The nanobody studied here covers a patch of the DNA/RNA nuclease SfsA from Phenylobacterium sp. made of β-strands, adjoining loops and a little helix. Acidic side chains on this surface are interspersed with prolines and small nonpolar residues. Both the structures and the binding outcomes that follow come from computation, and none rests on experiment.

Target sequence: MHPNRLVAEALAADHFPELTGYASHRREVRYGANSRVDFLLEAPDRPPCWLEVKNCHLRRTGTLAEFPDCVAARSLKHLRELTAMVEAGQRAVMLFVIQRTDCDAFSACADLDPAYARGLTEAAARGVEVLAYDCEITTEAVRIAAPVPWAGANLAAA

Starting nanobody: QVQLQESGGGLVQAGGSLRLSCAASGTGYIIPRMGWYRQAPGKERELVAGIADYGGANYADSVKGRFTISRDNAKNTVYLQMNSLKPEDTAVYYCAVRALLLGRYPYVYLYWGQGTQVTVSS

Predicted starting complex, target first:
């Protein structure tokens, strides 16, 4: 399932408590050089929120969802671009959509893409919000379901 | 913080039933998902069943048709009805909840119960 379609449906339903209060969203808005953010959330009373979406389907250990499954240089470029938006006084969110029902945590794959794993931690330290949501999956439908904690968030909370 | 109080484990003969309960207490949190996990000696912890606050439930294949998860949202309590128990169900069963606290990032936390032993004799 294409994660952007799932996220668009969830945004229309106001499903994300972390993202309430935005009046509208636009898709595939240009930012940086040759990049398009998946969603731009807007409201008259606040700065815009730049929202990137990644599909996360890898589970190698227990109930841990992981991204990426191979080196993802373009995804790392997006983290740097999101960080630039935060440094310009705007909100930026990296959302991982876990299209599984058997995971209870999310982490970057430090062994498969150490640059991305470092980049995610650095982006979060600079104010990019890292969110993950799992999905409800039936024979009839897939939809965004419940938030899942990012295992790296405790570094920022300490 | 969220605290979890598990009950209902014990020793039962094969074919028997047990009902596990887990009450979550704490203020200021939304609990969008509660679940039961189990870990047998020498094995990885595995999801047994999970249930969302809107009622959607999912089950491991090994327990479908035998186990039923439910929750009481007013009490923030999750239940696992375990019927037709087999020796292979022997494990420590853990309650787990995902708690959401808005207002300051990070927003989502995972809390685990202490575990309750379920032993199914042949």
């Amino acid at each position: 399932m294409h994660p952007n379609r799932l996220v668009a449906e969830a945004l229309a339903a106001d499903h994300f408590p972390e993202l309430t209060g935005y009046a509208s969203h636009r898709r595939e808005v240009r930012y940086g050089a040759n990049s398009r953010v998946d969603f731009l959330l807007e409201a008259p009373d606040r700065p815009p929120c730049w929202l990137e979406v990644k599909n996360c389907h890898l589970r190698r250990t227990g109930t841990l969802a992981e991204f990426p499954d191979c080196v993802a240089a373009r995804s790392l470029k997006h983290l740097r671009e999101l960080t630039a938006m935060v440094e310009a006084g705007q909100r930026a969110v990296m959302l991982f959509v876990i299209q599984r029902t058997d995971c209870d945590a999310f982490s970057a794959c430090a062994d498969l893409d150490p640059a991305y794993a470092r980049g995610l931690t650095e982006a979060a330290a600079r104010g990019v919000e890292v969110l993950a949501y799992d999905c409800e999956i039936t024979t009839e439908a897939v939809r965004i379901a419940a938030p899942v904690p990012w295992a790296g968030a405790n570094l920022a909370a300490a | 913080q969220v605290q979890l109080q598990e009950s209902g484990g014990g020793l039962v003969q094969a074919g028997g039933s047990l009902r596990l309960s887990c009450a979550a207490s704490g203020t200021g949190y939304i609990i969008p998902r509660m679940g039961w996990y189990r870990q047998a000696p020498g094995k990885e912890r595995e999801l047994v069943a999970g249930i969302a606050d809107y009622g959607g439930a999912n089950y491991a294949d090994s327990v479908k048709g035998r186990f039923t998860i439910s929750r009481d949202n007013a009490k923030n309590t999750v239940y696992l009805q375990m019927n037709s128990l087999k020796p292979e169900d022997t494990a420590v069963y853990y309650c787990a909840v995902r708690a959401l606290l808005l207002g300051r990032y990070p927003y989502v936390y995972l809390y685990w119960g202490q575990g309750t032993q379920v032993t199914v004799s042949s």

Residues are numbered sequentially along each chain, not by an antibody scheme. The binder's CDR3 makes most of the initial contacts, supported by CDR1, CDR2 and the framework. Each round makes substitutions in the best binder so far, termed the reference.

## Round 1: position 105

When placed in the reference, p.Tyr105Phe shifts predicted binding very unfavorably. In CDR3, Tyr105 rests against target Glu129 and Val130 and hydrogen-bonds to the Val130 backbone. Phenylalanine keeps the ring but lacks the hydroxyl, and the variant cannot be positioned reliably, suggesting that this polar group helps anchor the loop.

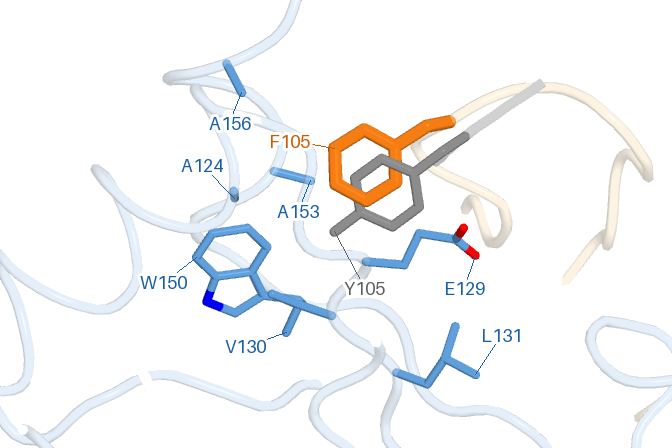
p.Tyr105Phe near target Glu129, Val130 and Leu131, with the old side chain gray, the new one orange and target residues blue. Each close-up shows one of several predicted models, with close polar atoms joined by dashes; some don't hold up in repeat predictions, and the text doesn't count them.

## Round 2: positions 98, 105 and 107

For p.Arg98Asn, p.Tyr105His and p.Tyr107Trp together, the predicted call is much worse. In CDR3, Arg98 forms a salt bridge with target Asp134 and hydrogen-bonds to the backbone of Cys103 and Pro147. Binder Tyr107 lies against target Glu18, Glu129 and Leu131, hydrogen-bonding to Glu129. No dependable binding mode emerges, and the loss cannot be assigned to any single change.

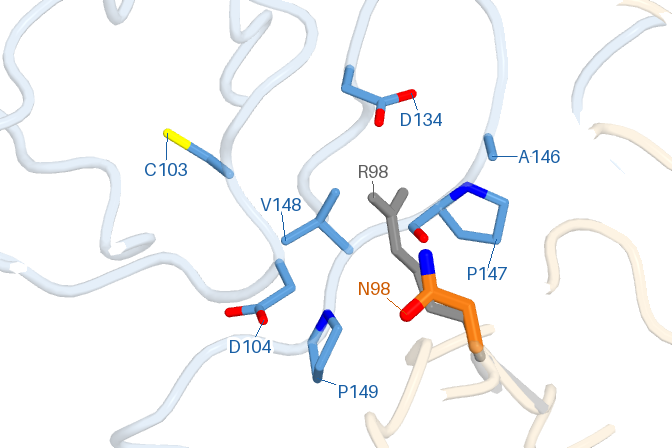
p.Arg98Asn, laid onto the earlier pose, near target Cys103, Asp134 and Pro147.

## Round 3: position 110

The binder bearing p.Leu110Gly is expected to hold the target far less well than the reference. Leu110, late in CDR3, leans on target Asp104. Glycine removes that side chain and frees the backbone; either effect could explain why the variant's placement becomes uncertain.

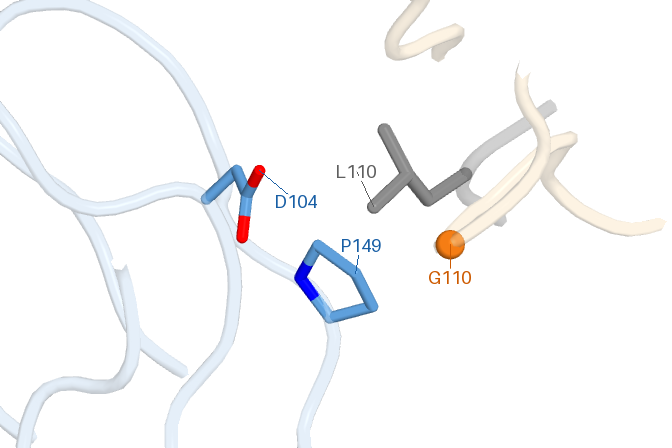
p.Leu110Gly, laid onto the earlier pose, near target Asp104 and Pro149.

## Round 4: positions 54, 106 and 107

Introducing p.Tyr54Lys, p.Pro106Phe and p.Tyr107Ser moves predicted binding sharply downward. Tyr54 in CDR2 only grazes target Glu136, Arg143 and Ala145, while Pro106 in CDR3 meets the target helix at Ala153. The variant has no convincing placement. Losing both the proline's rigidity and the Tyr107 ring plausibly unsettles CDR3, although the effects are not separated.

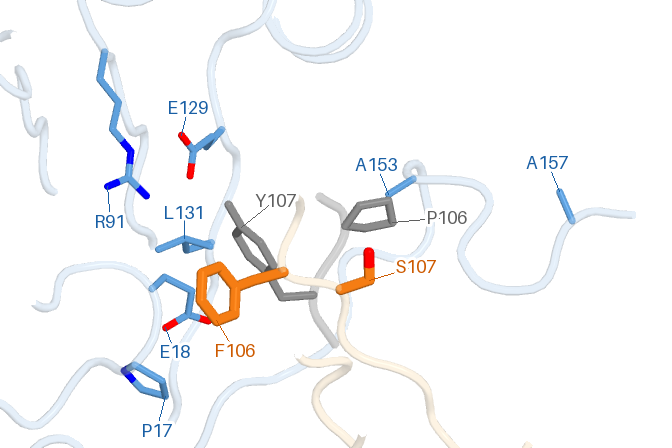
p.Tyr107Ser and p.Pro106Phe near target Glu18, Glu129, Leu131 and Ala153.

## Round 5: position 98

On p.Arg98Tyr, the computed verdict is far worse, and no trustworthy complex is obtained. Tyrosine, like asparagine earlier, cannot supply a positive charge to target Asp134 or match the hydrogen-bonding capacity of a guanidinium group. This isolated change suggests that the site depends on arginine's chemistry.

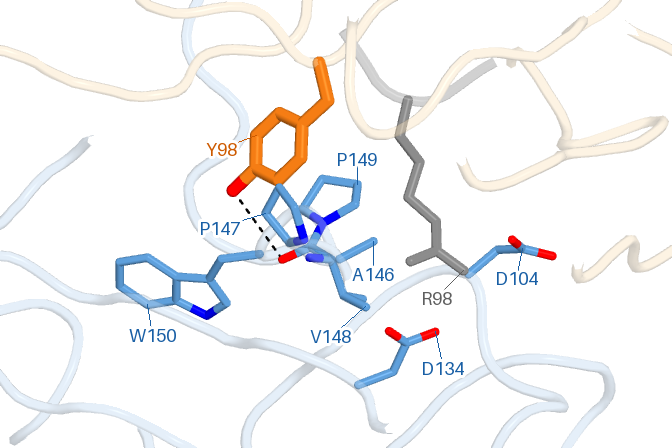
p.Arg98Tyr near target Asp134, Pro147, Val148 and Pro149.

## Round 6: position 32

With p.Pro32Val, the binder is predicted to adhere much more weakly than the reference. Pro32 in CDR1 sits against target Pro147, and valine does too, so the contacts do not explain the result. Proline's restraint of the backbone may be what matters.

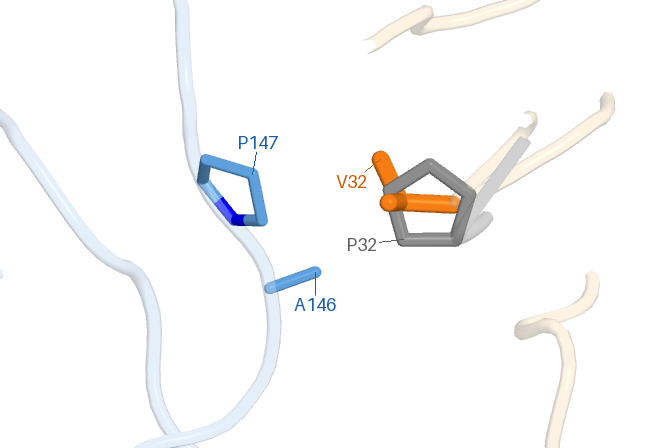
p.Pro32Val beside target Ala146 and Pro147.

## Round 7: position 100

Placed in the reference, p.Leu100Arg shifts modelled binding favorably. This CDR3 position exchanges nonpolar contact with target Pro17 for a salt bridge to Glu18, a natural partner for arginine.

The binder also moves. Its Tyr54 reaches target His15, and its Tyr105 gains contact and a backbone hydrogen bond with target Glu18. Meanwhile, binder Tyr37 leaves target Asp104, and binder Glu44 and Asn58 lose their hydrogen bonds to the target backbone at Gly62 and Thr101. The gain may therefore reflect both charge pairing and repositioning. This variant becomes the reference.

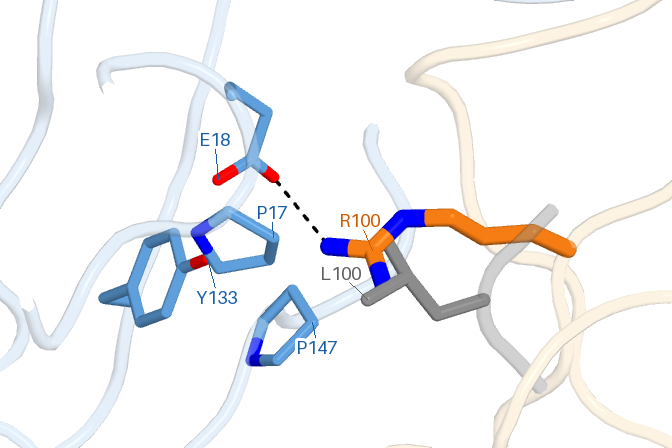
p.Leu100Arg near target Pro17, Glu18, Tyr133 and Pro147.

## Round 8: position 32

The prediction for p.Pro32Ala is much worse. Alanine still touches target Pro147, but the binder shifts: its Tyr37 and Glu44 regain framework contacts, while its Arg100 loses the salt bridge to target Glu18 and its Tyr54 leaves His15. Since valine also fares poorly, proline probably contributes a CDR1 shape that nonpolar contact alone cannot replace.

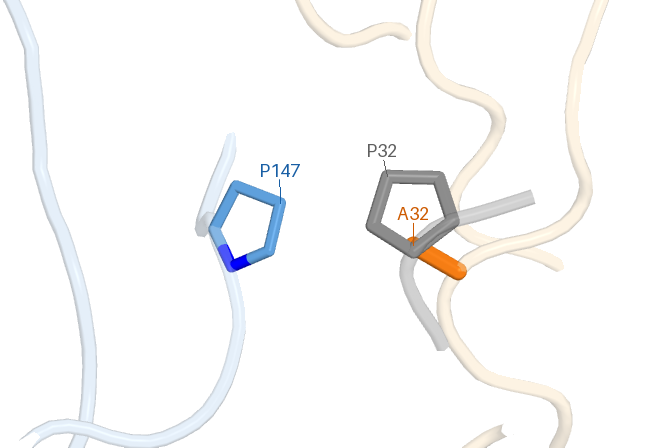
p.Pro32Ala beside target Pro147.

## Round 9: positions 30, 52 and 100

The binder carrying p.Ile30Ser, p.Ala52Leu and p.Arg100Leu is predicted to grip the target better than the reference. Position 30 in CDR1 makes no lasting contact before or after. In CDR2, Leu52 reaches target Glu136 and Ala145, which alanine did not steadily touch. The restored Leu100 gives up the salt bridge and returns to target Pro17.

The pose changes again, with binder Tyr37, Glu44 and Leu47 engaging target Thr63, Gly62 and Asp102, respectively, while binder Tyr54 leaves target His15 and Ala145. The added nonpolar surface of Leu52 is a plausible source of the gain, but it is not tested alone. All three substitutions are carried into the new reference.

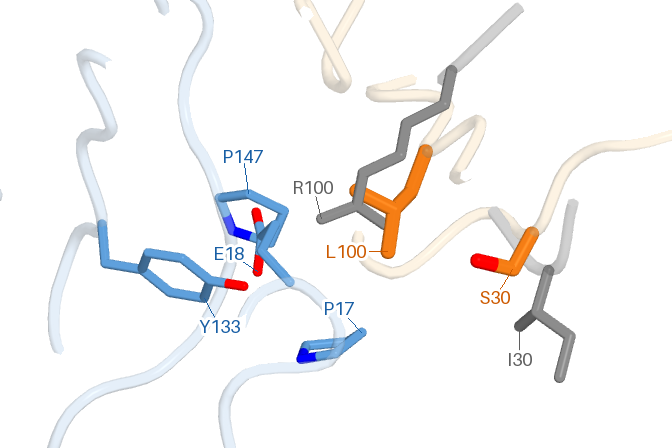
p.Arg100Leu and p.Ile30Ser, with target Pro17, Glu18, Tyr133 and Pro147.

## Round 10: positions 32, 105 and 109

Together, p.Pro32Lys, p.Tyr105Asn and p.Tyr109Glu shift computed binding very unfavorably. Lys32 still meets target Pro147, but Asn105 retains none of the tyrosine's steady contacts, and Glu109 loses a marginal touch on target Pro149. Binder Leu102 also leaves target Pro17 and Glu18, and binder Arg98 loses its bond to the target's Cys103 backbone, suggesting a wider disturbance of CDR3.

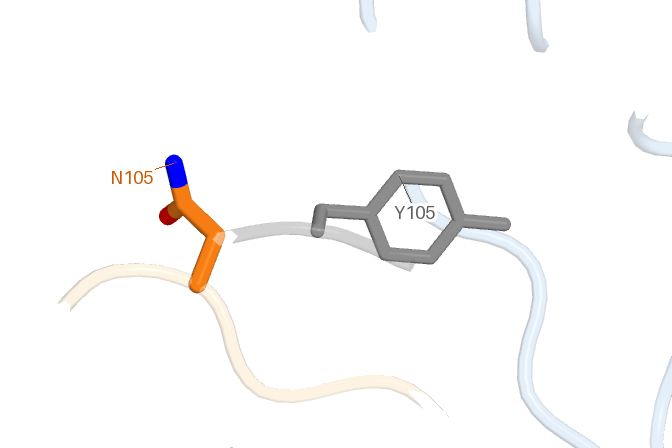
p.Tyr105Asn, with the old binder laid onto the new pose and no target residue near enough to draw.

## Round 11: position 54

For p.Tyr54Trp, the predicted call is no appreciable difference. In the current reference, Tyr54 touches and hydrogen-bonds to target Glu136. Tryptophan preserves both interactions and extends to His15, Arg143 and Ala145 on the target. The broader contact brings no evident benefit, and tyrosine stays.

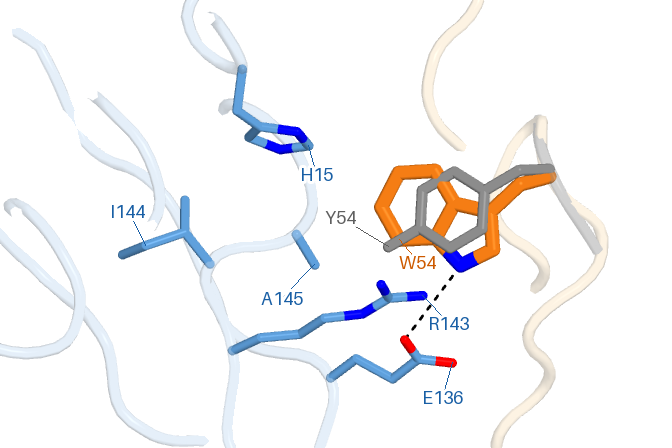
p.Tyr54Trp among target His15, Glu136, Arg143 and Ala145.

## Round 12: position 54

The binder bearing p.Tyr54Phe is expected to bind about as well as the reference, which is retained. Phenylalanine loses the hydrogen bond to target Glu136 and makes no persistent contact. That bond thus appears dispensable, although the same loss of a hydroxyl is costly at binder position 105.

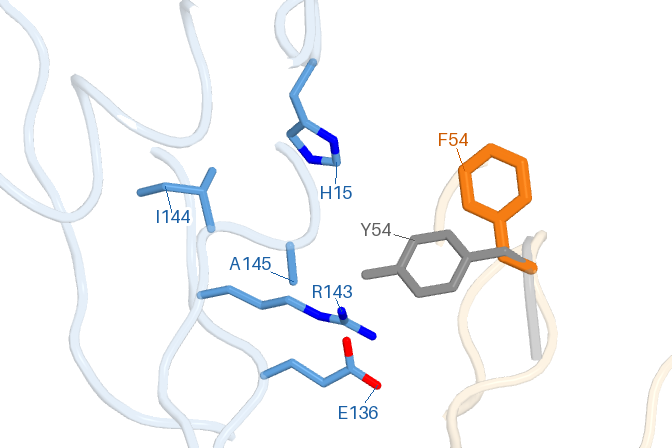
p.Tyr54Phe near target His15, Glu136, Arg143 and Ala145.

## Round 13: position 100

In the reference, p.Leu100Phe produces a large unfavorable shift in predicted binding. The ring lies against target Pro147 instead of Pro17. Binder Leu102 loses target Glu18, and binder Tyr37 and Glu44 lose Thr63 and Gly62. A rigid aromatic group may fit poorly where the more flexible leucine and arginine are accommodated.

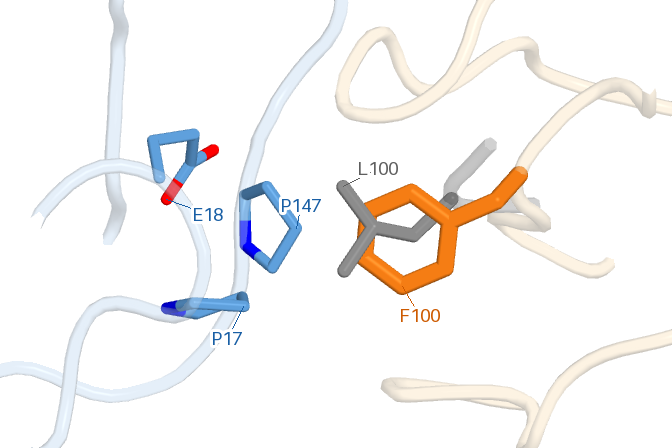
p.Leu100Phe near target Pro17, Glu18 and Pro147.

## Round 14: position 109

The computed verdict on p.Tyr109Trp is essentially no change. Tyr109 in CDR3 only brushes target Pro149, and tryptophan finds no stable partner, consistent with a position at the margin of the interface. The reference keeps tyrosine.

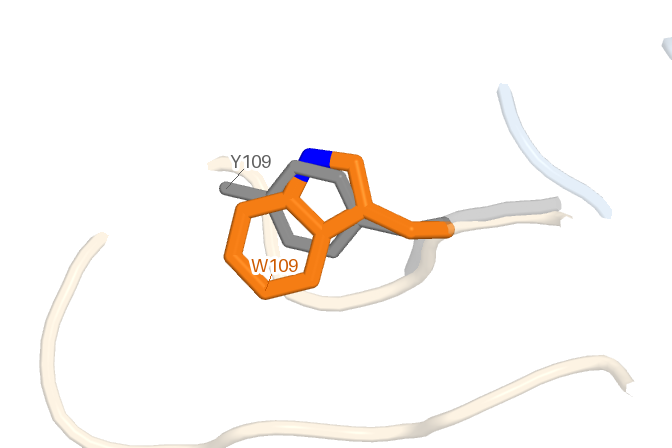
p.Tyr109Trp, with no target residue near enough to draw.

## Round 15: positions 32, 56 and 105

With p.Pro32Leu, p.Gly56Thr and p.Tyr105Thr, the binder is predicted to attach far less well than the reference. Gly56 in CDR2 scarcely reaches target Glu136, and the variant yields no reliable pose. Replacing Pro32 or Tyr105 has already been damaging in isolation, so little can be inferred about Thr56.

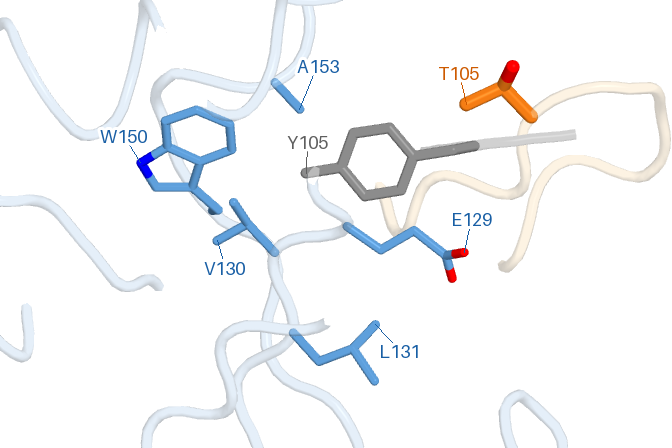
p.Tyr105Thr near target Glu129, Val130, Leu131 and Trp150.

## Round 16: positions 54, 100 and 106

Combining p.Tyr54Phe, p.Leu100Ile and p.Pro106Arg shifts modelled binding strongly for the worse. Phe54 again lacks steady contact, Ile100 moves from target Pro17 to Pro147, and Arg106 meets Pro17 instead of Ala153. Binder Leu102 loses target Pro17 and Glu18, and binder Tyr105 loses Glu129. Because Phe54 is neutral alone, the CDR3 changes are the likelier cause.

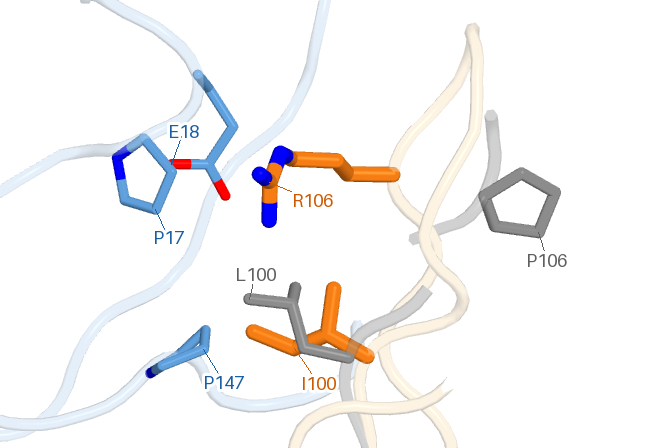
p.Pro106Arg and p.Leu100Ile near target Pro17, Glu18 and Pro147, with the old binder laid onto the new pose.

## Round 17: positions 54, 102 and 108

For p.Tyr54Leu, p.Leu102Ile and p.Val108Leu, the predicted call is far worse. In the reference CDR3, Leu102 covers target Pro17 and Glu18, and Val108 lies along target Pro147, Val148 and Pro149. The variant's position is unresolved. Both CDR3 changes preserve hydrophobicity, so side-chain shape may matter, though neither is isolated.

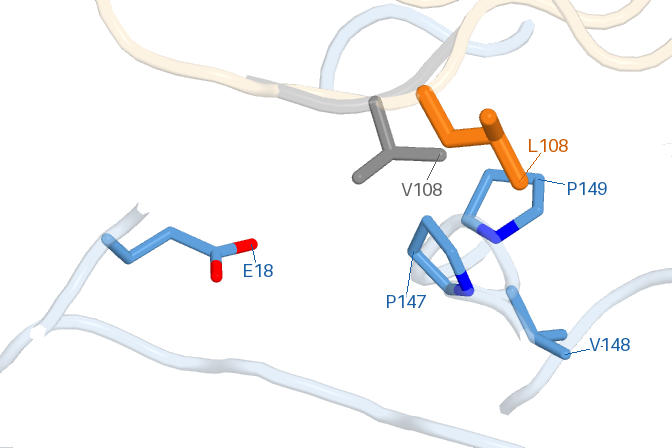
p.Val108Leu near target Glu18, Pro147, Val148 and Pro149.

## Round 18: positions 102, 105 and 110

The binder bearing p.Leu102Ile, p.Tyr105Met and p.Leu110Phe is expected to bind much more poorly than the reference, and no credible pose is found. Methionine offers neither ring nor hydroxyl to target Glu129 and Val130, which could suffice to explain the loss. Altered packing against target Pro17 and Asp104 may also contribute.

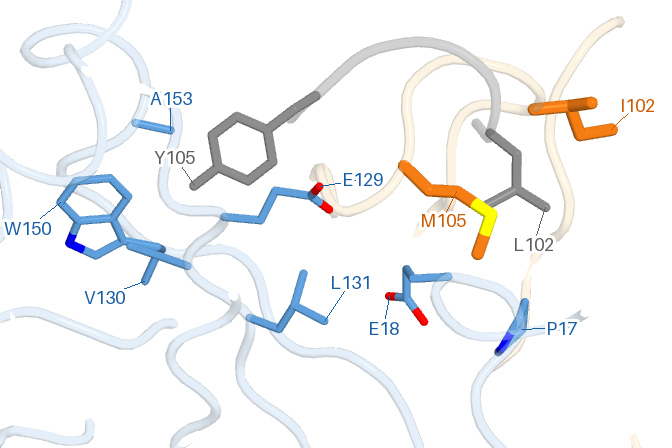
p.Tyr105Met and p.Leu102Ile, laid onto the earlier pose, near target Pro17, Glu18, Glu129 and Val130.

## The resulting design

The best design overall comes from round 9. It differs from the start only by p.Ile30Ser and p.Ala52Leu, has a confidently modelled interface, and is predicted to bind far better.

Final nanobody: QVQLQESGGGLVQAGGSLRLSCAASGTGYSIPRMGWYRQAPGKERELVAGILDYGGANYADSVKGRFTISRDNAKNTVYLQMNSLKPEDTAVYYCAVRALLLGRYPYVYLYWGQGTQVTVSS

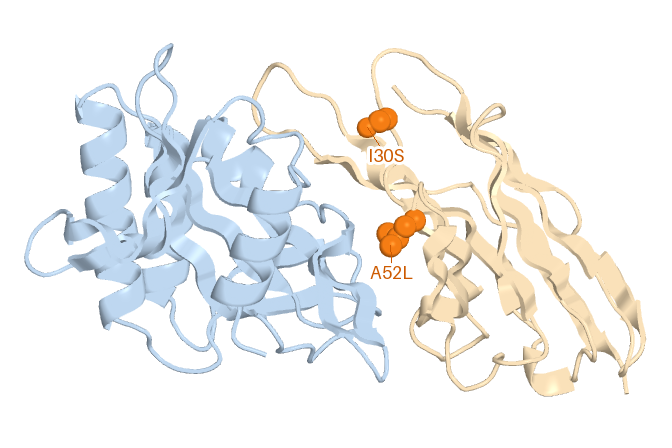
The final complex, with the target pale blue, the binder pale orange and side chains that differ from the start as orange spheres.

The predictions favor an interface carried by CDR3. Its best-supported requirements are arginine at 98, pairing with target Asp134 and nearby backbone; tyrosine at 105, bonding to the target's Val130 backbone; and leucine rather than glycine at 110, against target Asp104. Binder Leu102, Pro106, Tyr107 and Val108 also merit retention, although they are changed only in combination. Position 100 accepts arginine facing target Glu18 or leucine facing Pro17.

Outside CDR3, the predictions favor proline at binder position 32, against target Pro147, and leucine at 52, against target Glu136 and Ala145, the latter tested only alongside Ser30. Binder positions 54 and 109 tolerate the aromatic exchanges tried, without gain. The changes to avoid are replacing Pro32, removing the charge of Arg98 or the hydroxyl of Tyr105, placing phenylalanine at 100, and stripping the side chain from 110.